# Tuning an antibody Fv against a HypC-family chaperone

The surface covered by this antibody Fv centres on a helix near the target's C-terminus, where leucines and a phenylalanine lie among glutamates. It extends onto the tail beyond the helix and a neighbouring nonpolar patch. The target is a HypC/HybG/HupF family hydrogenase formation chaperone from Eubacteriales.

Target sequence: MCVALPGTVISCDGDSAVVDFSGNRVRAKTGLVDVAPGDKVLVHAGCVLQKMREEEAVELERLFKELGDVG

Starting design: VH: QVQLVQSGAEVKKPGASVKVSCKASGYTSKIYLINWMRQAPGQGLEWMGWILSYVGMKTYADKFQGRVTFTLDTSISTAYMELSRLRSDDTAVYYCARYEGRKSPSDPIQDIWGQGTLVTVSS VL: DVVMTQSPLSLPVTLGQPASISCRSSQSLVHSNGLTNLHWYLQKPGQSPQLLIYLVSNRNSGVPDRFSGSGSGTDFTLKISRVEAEDVGVYYCMQLDLLSSTFGQGTKLEIK

Folding the sequences together gives this model.
Amino acid sequence: MCVALPGTVISCDGDSAVVDFSGNRVRAKTGLVDVAPGDKVLVHAGCVLQKMREEEAVELERLFKELGDVG
Amino acid sequence: QVQLVQSGAEVKKPGASVKVSCKASGYTSKIYLINWMRQAPGQGLEWMGWILSYVGMKTYADKFQGRVTFTLDTSISTAYMELSRLRSDDTAVYYCARYEGRKSPSDPIQDIWGQGTLVTVSS
Amino acid sequence: DVVMTQSPLSLPVTLGQPASISCRSSQSLVHSNGLTNLHWYLQKPGQSPQLLIYLVSNRNSGVPDRFSGSGSGTDFTLKISRVEAEDVGVYYCMQLDLLSSTFGQGTKLEIK
């Protein structure tokens, strides 16, 4: 699936982070994006693309929940 | 009052491209999905794909992959659909529809359609 | 891809009589969040499609209570308890998810 997913950073480890997607936790590369636990992030193809504003991340999460199972 | 207004009817020759615009007004959310559909004369509705605001993610229906491109100019609240290498069976009314997620489970969904754009492909 | 199959495709009805339209999906439409994104649209002659029923059974704003939707899983039904002249048009069921959206073939309702 080539869809970018919104998630919440749980922990950081070097150049990667564990990101929670509605209860499913996966590891993503952070690259040049500086993240901390609690940050809302957009993840695509195993990489953190950007941080998101809280309100916009929540809105996007709701849209994805309504339209499909993002896990 | 929210609405979507599409660009006017077009007549094209086979092999050309067409670009249909879909301008939104009255909306305040930055997160939405624009679906594109078409309806050939006397036929049913056919989904062409969607583009998601904010991040520009897109999905194209397999039938149109390689011929269709969706873009979004958020500064003027306008979505575009471009279909290339037109052929006569691309003659149809093309619709855009804007979908926003519900803010609570008791809210109705928002699913507003544009008025449609007739594209006629003939020699 | 999900295939949506409507029946009947043509539905002539006497004014004042009930009408029933079936929609079947090739796979379950129930998502893990408990929602079923199955919607019904009406396209009146010369108009854009309009949302009639959302999430299986919820009437959209302004839709008369003679319209009702029901079903679960793969089998869904739209009912009109007493058909009126303004109900003429083509009815579509539609499923929506992140991967795709699929319409049924449409059911043309006509007054006979």

All structures and binding effects described here are computed, and none is measured. Binder residues carry H: for the heavy chain or L: for the light chain and are numbered sequentially along each; target residues have no prefix. Each variant is made from the template, the best design so far, and compared with it.

## 1. L:Leu35Asn

Predicted binding is unchanged by L:Leu35Asn. The CDR-L1 leucine rests against Glu66, whereas asparagine only grazes Lys65, and the backbone hydrogen bond from H:Arg102 moves from Glu66 to Arg62. The leucine's contact seems dispensable, but the swap offers no advantage and is not kept.

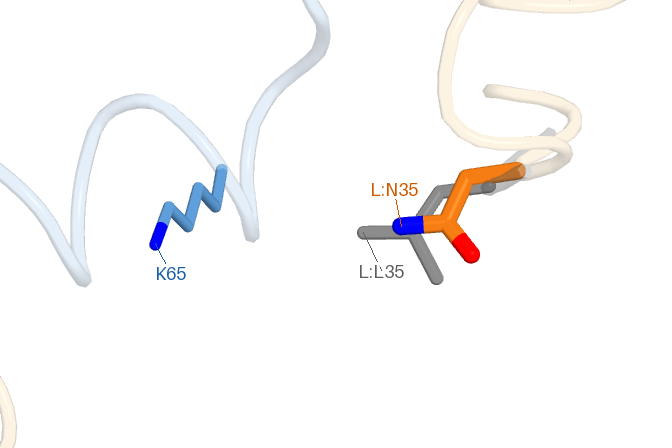
L:Leu35Asn beside Lys65, with the old binder overlaid on the new pose, the old side chain gray, the new one orange and the target blue. Each close-up shows one of several predicted models, with close polar atoms joined by dashes; the discussion ignores those that don't recur across predictions.

## 2. L:His31Asn

The L:His31Asn variant is predicted to be a better binder than the template. Histidine at this CDR-L1 position lies against Gly68. Asparagine keeps that contact, reaches Asp69 and hydrogen-bonds to the backbone of Glu66 and Leu67. Next door, L:Ser32 gains hydrogen bonds to the Asp69 backbone, while H:Met57 meets Phe64.

The last turn of a helix leaves backbone carbonyls without partners, so a compact amide that donates to them plausibly explains the gain. This variant becomes the template.

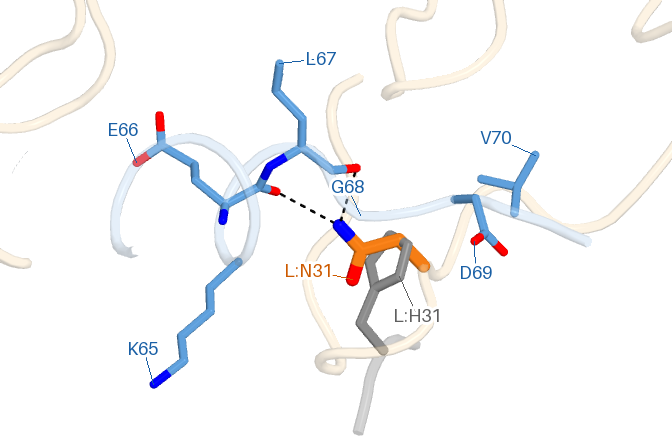
L:His31Asn with the target segment from Lys65 to Val70.

## 3. L:Leu99Ser

Taken on its own, L:Leu99Ser appears binding-neutral in the prediction. The CDR-L3 leucine packs against Met1 and Asp69, which the shorter serine hardly reaches. Contact with these loop residues near the chain ends apparently adds little here. The template keeps leucine.

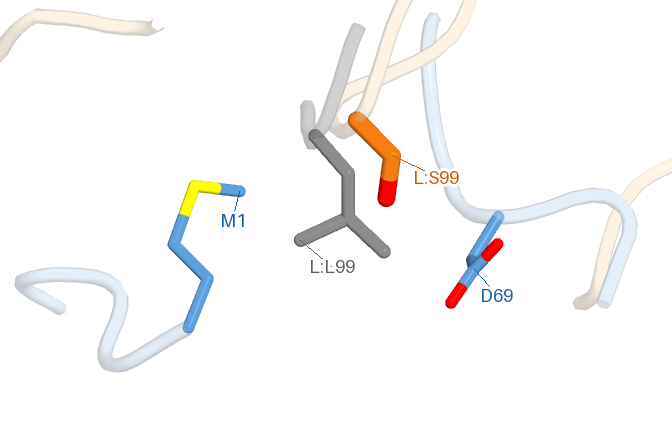
L:Leu99Ser with Met1 and Asp69.

## 4. H:Lys103Arg

According to the prediction, H:Lys103Arg makes the binder no better or worse at holding the target. This CDR-H3 position keeps its backbone hydrogen bond to Arg62 but loses its salt bridge with Glu59, although the charge is conserved. That ion pair may be worth little, as is common where water competes. Lysine stays.

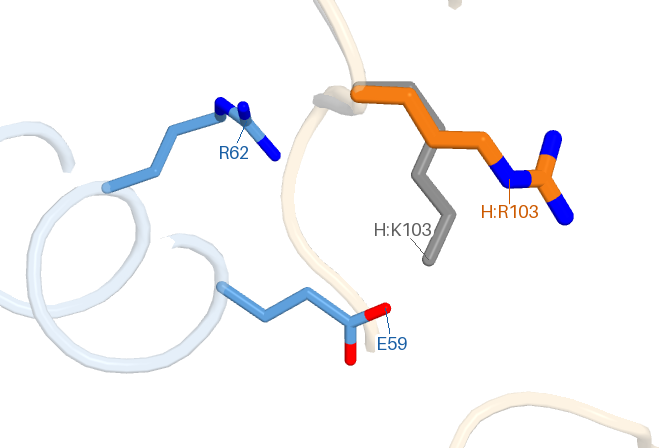
H:Lys103Arg with Glu59 and Arg62.

## 5. H:Met57Ile

The expected effect of H:Met57Ile is that binding gets neither stronger nor weaker. From CDR-H2, methionine spans Val3, Ala4 and Phe64, whereas the shorter, branched isoleucine reaches only Ala4. L:Ser32 also loses some hydrogen bonding to Asp69. Methionine's wider reach seems unnecessary, though the template stays as it is.

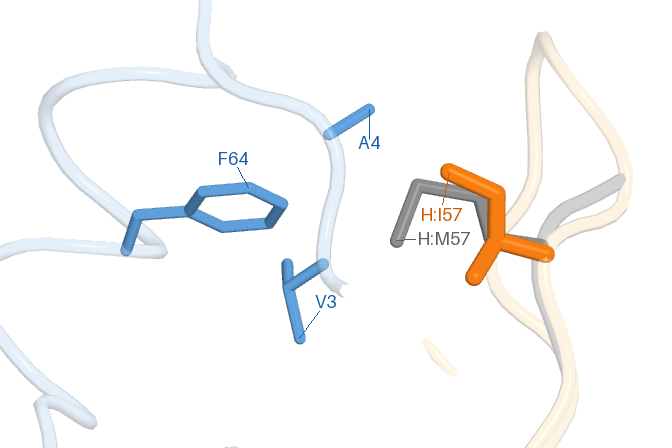
H:Met57Ile with Val3, Ala4 and Phe64.

## 6. H:Met57Gln

With H:Met57Gln, predicted binding improves relative to the template. Glutamine gives up Phe64 but still covers Val3 and Ala4, and it adds a hydrogen bond to the Ala4 backbone. Elsewhere, H:Tyr54 gains a hydrogen bond to Gln50, H:Ile31 leaves Glu56, and the salt bridge between H:Lys103 and Glu59 is lost.

Glutamine resembles methionine in length but ends in an amide. Since isoleucine makes no difference, the benefit probably comes from that polar tip pairing with the backbone. The mutation is carried forward.

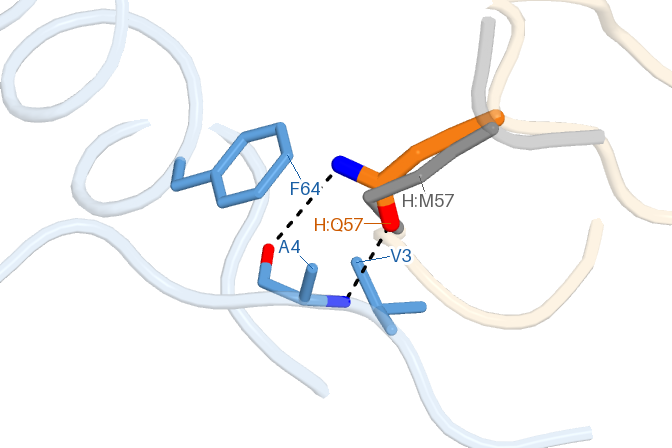
H:Met57Gln with Val3, Ala4 and Phe64.

## 7. L:Gln27Ser

As modelled, the L:Gln27Ser variant looks like neither a better nor a worse binder than the template. The CDR-L1 glutamine hydrogen-bonds to the backbone of Val70 and Gly71, while serine makes no lasting contact. The very end of the target may be too mobile for these bonds to matter. Glutamine remains.

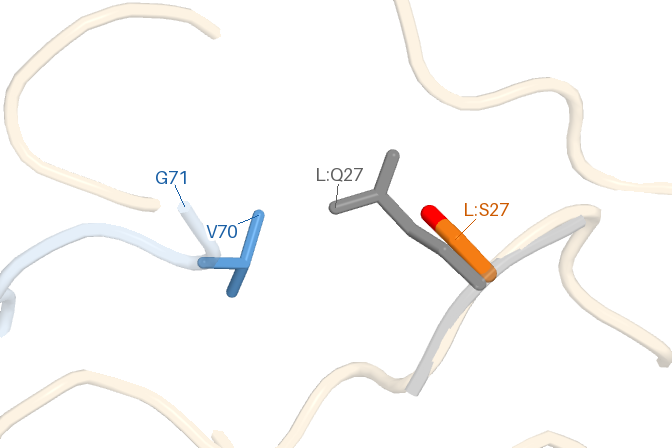
L:Gln27Ser with Val70 and Gly71.

## 8. L:Leu96Arg

Taken on its own, L:Leu96Arg is predicted to favor binding. Both side chains pack against Leu67 from CDR-L3, so the contact changes lie elsewhere. H:Leu33 now meets Leu63, and L:Asp97 meets Val70 while approaching the similarly charged Asp69. L:Leu98 stops packing against Gly68, as does L:Leu99 against Asp69.

Arginine's long stem can stand in for leucine, and its charge may suit this acidic stretch. No salt bridge appears, however, and the contacts do not clearly explain the gain. The mutation joins the template.

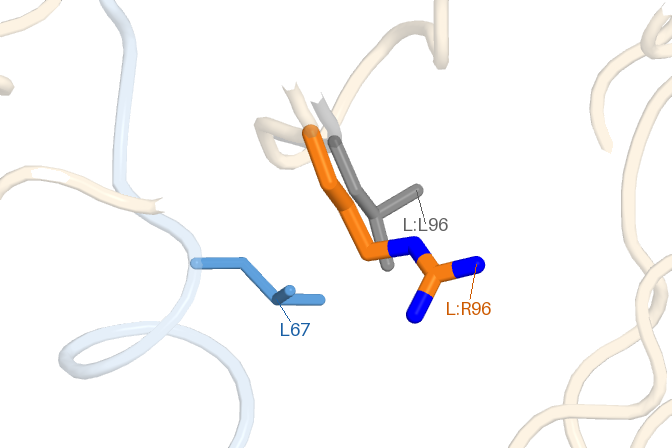
L:Leu96Arg with Leu67.

## 9. H:Gly101Ala

According to the prediction, H:Gly101Ala leaves the binder's hold on the target about the same. The CDR-H3 glycine only brushes Leu63 and Glu66. Alanine settles against Arg62 and Leu63, and the H:Arg102 backbone gains a hydrogen bond to Arg62. There seems to be room for a methyl group but no reward for it, so glycine stays.

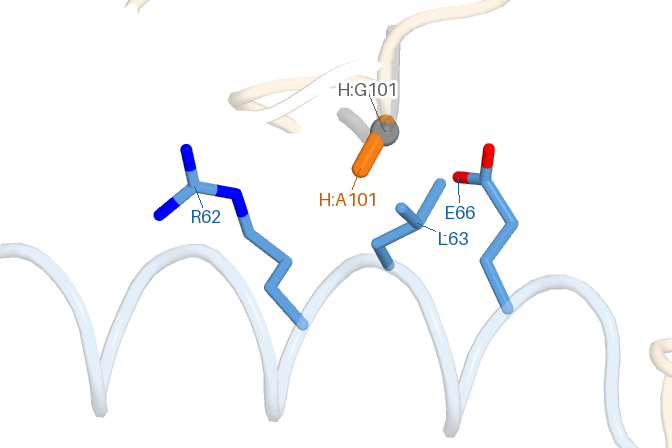
H:Gly101Ala with Arg62, Leu63 and Glu66.

## 10. H:Ile31Val

The expected effect of H:Ile31Val is that binding gets weaker. The CDR-H1 isoleucine lies against Glu59 and Leu60, and its backbone hydrogen-bonds to Glu59. Valine touches both residues and Glu56 as well, but loses that bond. H:Tyr54 trades its hydrogen bond with Gln50 for one with the Arg53 backbone, H:Ser29 bonds to Glu59, and L:Leu98 regains packing against Gly68.

These new contacts do not compensate. Removing a single carbon may loosen the fit against the helix and shift the neighbouring loops. The template keeps isoleucine.

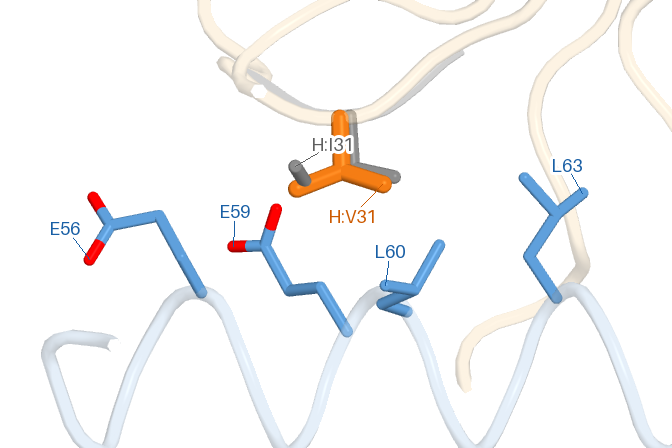
H:Ile31Val with Glu56, Glu59, Leu60 and Leu63.

## 11. H:Glu100Asp

With H:Glu100Asp, computed binding is unchanged relative to the template. The CDR-H3 glutamate makes only glancing contact with Glu66, and aspartate is similarly marginal beside Leu63 and Glu66. With the charge preserved and little contact at stake, length seems unimportant. Glutamate is retained.

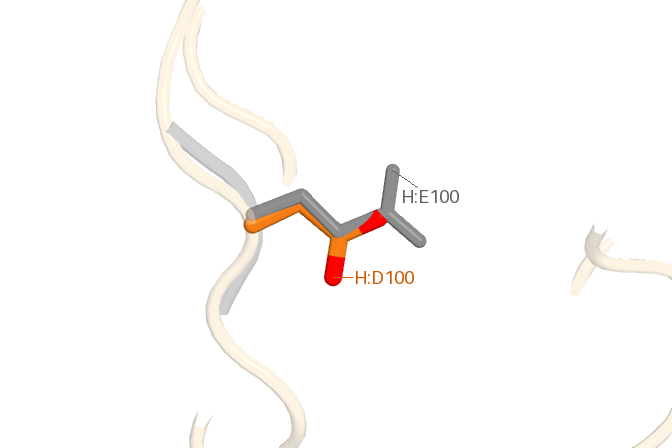
H:Glu100Asp, with no target residue near enough to be drawn.

## 12. L:Gln27Leu

The L:Gln27Leu variant is predicted to bind about as well as the template. Leucine replaces the hydrogen bonds to Val70 and Gly71 with packing against Val70. Glutamine, serine and leucine all fare alike, which suggests a permissive position at the rim. The mutation is not kept.

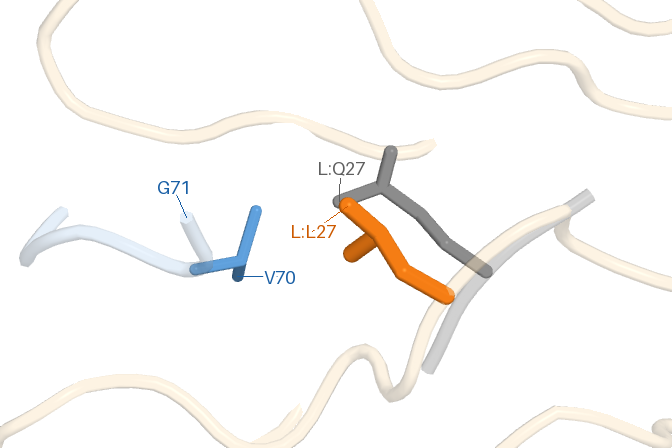
L:Gln27Leu with Val70 and Gly71.

## 13. H:Val55Ile

By itself, H:Val55Ile appears neutral for modelled binding. Either side chain at this CDR-H2 position rests against Leu42, and the extra carbon finds no new partner. Valine seems sufficient and stays in place.

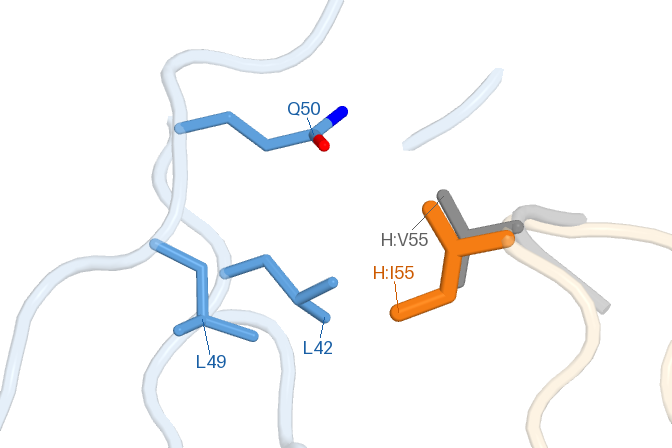
H:Val55Ile with Leu42, Leu49 and Gln50.

## 14. L:Leu35Tyr

According to the prediction, L:Leu35Tyr makes the binder no better or worse at holding the target. The ring covers Lys65 as well as Glu66, but H:Arg102 loses its backbone hydrogen bond to Glu66. Together with the earlier asparagine, this points to a tolerant site. Leucine remains.

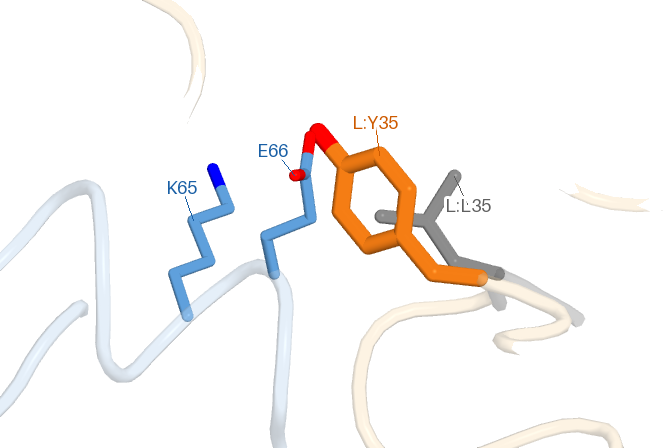
L:Leu35Tyr with Lys65 and Glu66.

## 15. L:Asp97Ser

L:Asp97Ser is expected to make binding neither stronger nor weaker. The CDR-L3 aspartate sits near the negative charge of Asp69, yet packs against Asp69 and Val70 and hydrogen-bonds to the Val70 backbone. Serine merely skims Leu67, Gly68 and Val70, and L:Gln27 loses its bond to Val70. Relief from repulsion may offset the lost contacts. The template is unchanged.

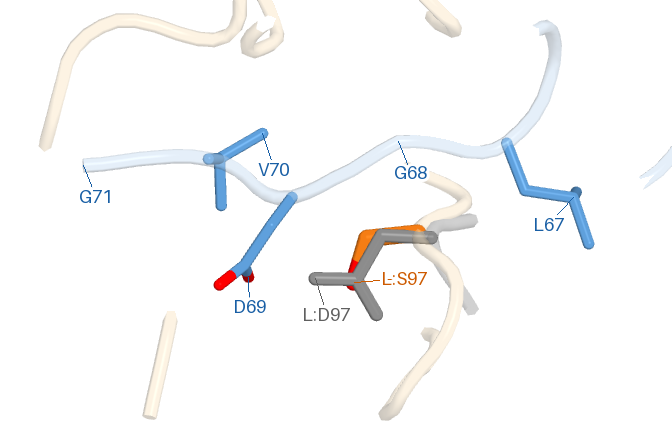
L:Asp97Ser with the target segment from Leu67 to Gly71.

## 16. H:Lys30Leu

With H:Lys30Leu, predicted binding stays level with the template. The CDR-H1 lysine scarcely reaches Glu59, whereas leucine packs against Glu55 and Glu59 and bonds to Glu59 through its own backbone. Losing a positive charge beside these glutamates may cancel the closer fit. Lysine is kept.

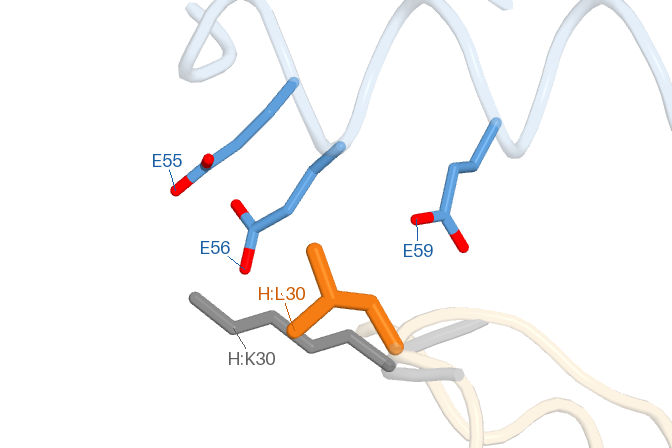
H:Lys30Leu with Glu55, Glu56 and Glu59.

## 17. H:Leu33His

In the prediction, the H:Leu33His variant looks like a far worse binder than the template. The CDR-H1 leucine meets Leu63. Histidine keeps that contact and adds a hydrogen bond to Glu59, but losses appear across both chains: the bond from H:Tyr54 to Gln50, the bond from L:Gln27 to Val70, and the packing of L:Asp97 against Asp69.

A rigid, polar ring probably fits poorly against the helix's nonpolar face, and the new bond may not repay the cost of stripping away its water. Leucine stays.

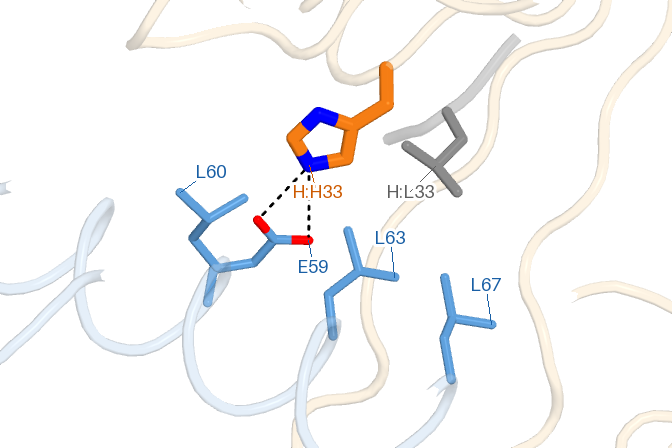
H:Leu33His with Glu59, Leu60, Leu63 and Leu67.

## The resulting design

The best design combines L:His31Asn + H:Met57Gln + L:Leu96Arg. It is predicted to bind far better than the starting design, and its interface is modelled with confidence.

Final design: VH: QVQLVQSGAEVKKPGASVKVSCKASGYTSKIYLINWMRQAPGQGLEWMGWILSYVGQKTYADKFQGRVTFTLDTSISTAYMELSRLRSDDTAVYYCARYEGRKSPSDPIQDIWGQGTLVTVSS VL: DVVMTQSPLSLPVTLGQPASISCRSSQSLVNSNGLTNLHWYLQKPGQSPQLLIYLVSNRNSGVPDRFSGSGSGTDFTLKISRVEAEDVGVYYCMQRDLLSSTFGQGTKLEIK

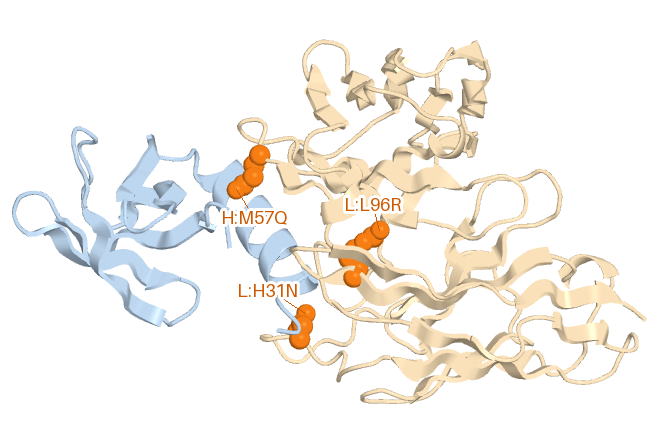
The whole final complex, with the target pale blue, the binder pale orange and the side chains that differ from the start as orange spheres.

## What this target wants from a binder

The predictions favor nonpolar side chains along the helix face formed by Leu60, Leu63, Phe64 and Leu67, supplied here by H:Ile31, H:Leu33, H:Leu52, H:Tyr99 and L:Leu98. Beside that face, Glu66 takes a hydrogen bond from H:Tyr99 and a salt bridge from H:Arg102, while H:Tyr54 and H:Val55 cover Met52 and Leu42.

They also favor amides where target backbone is available: asparagine at L:31, working alongside L:Asn33 and L:Asn37 at the end of the helix, and glutamine at H:57 beside Ala4. Arginine is preferred to leucine at L:96, though the reason is uncertain.

The substitutions tried at L:27, L:35, L:97, L:99 and H:30 make little predicted difference, so extra contact alone is a poor guide. The changes to avoid are on the helix face: shortening H:Ile31 to valine and, above all, replacing H:Leu33 with a polar ring such as histidine.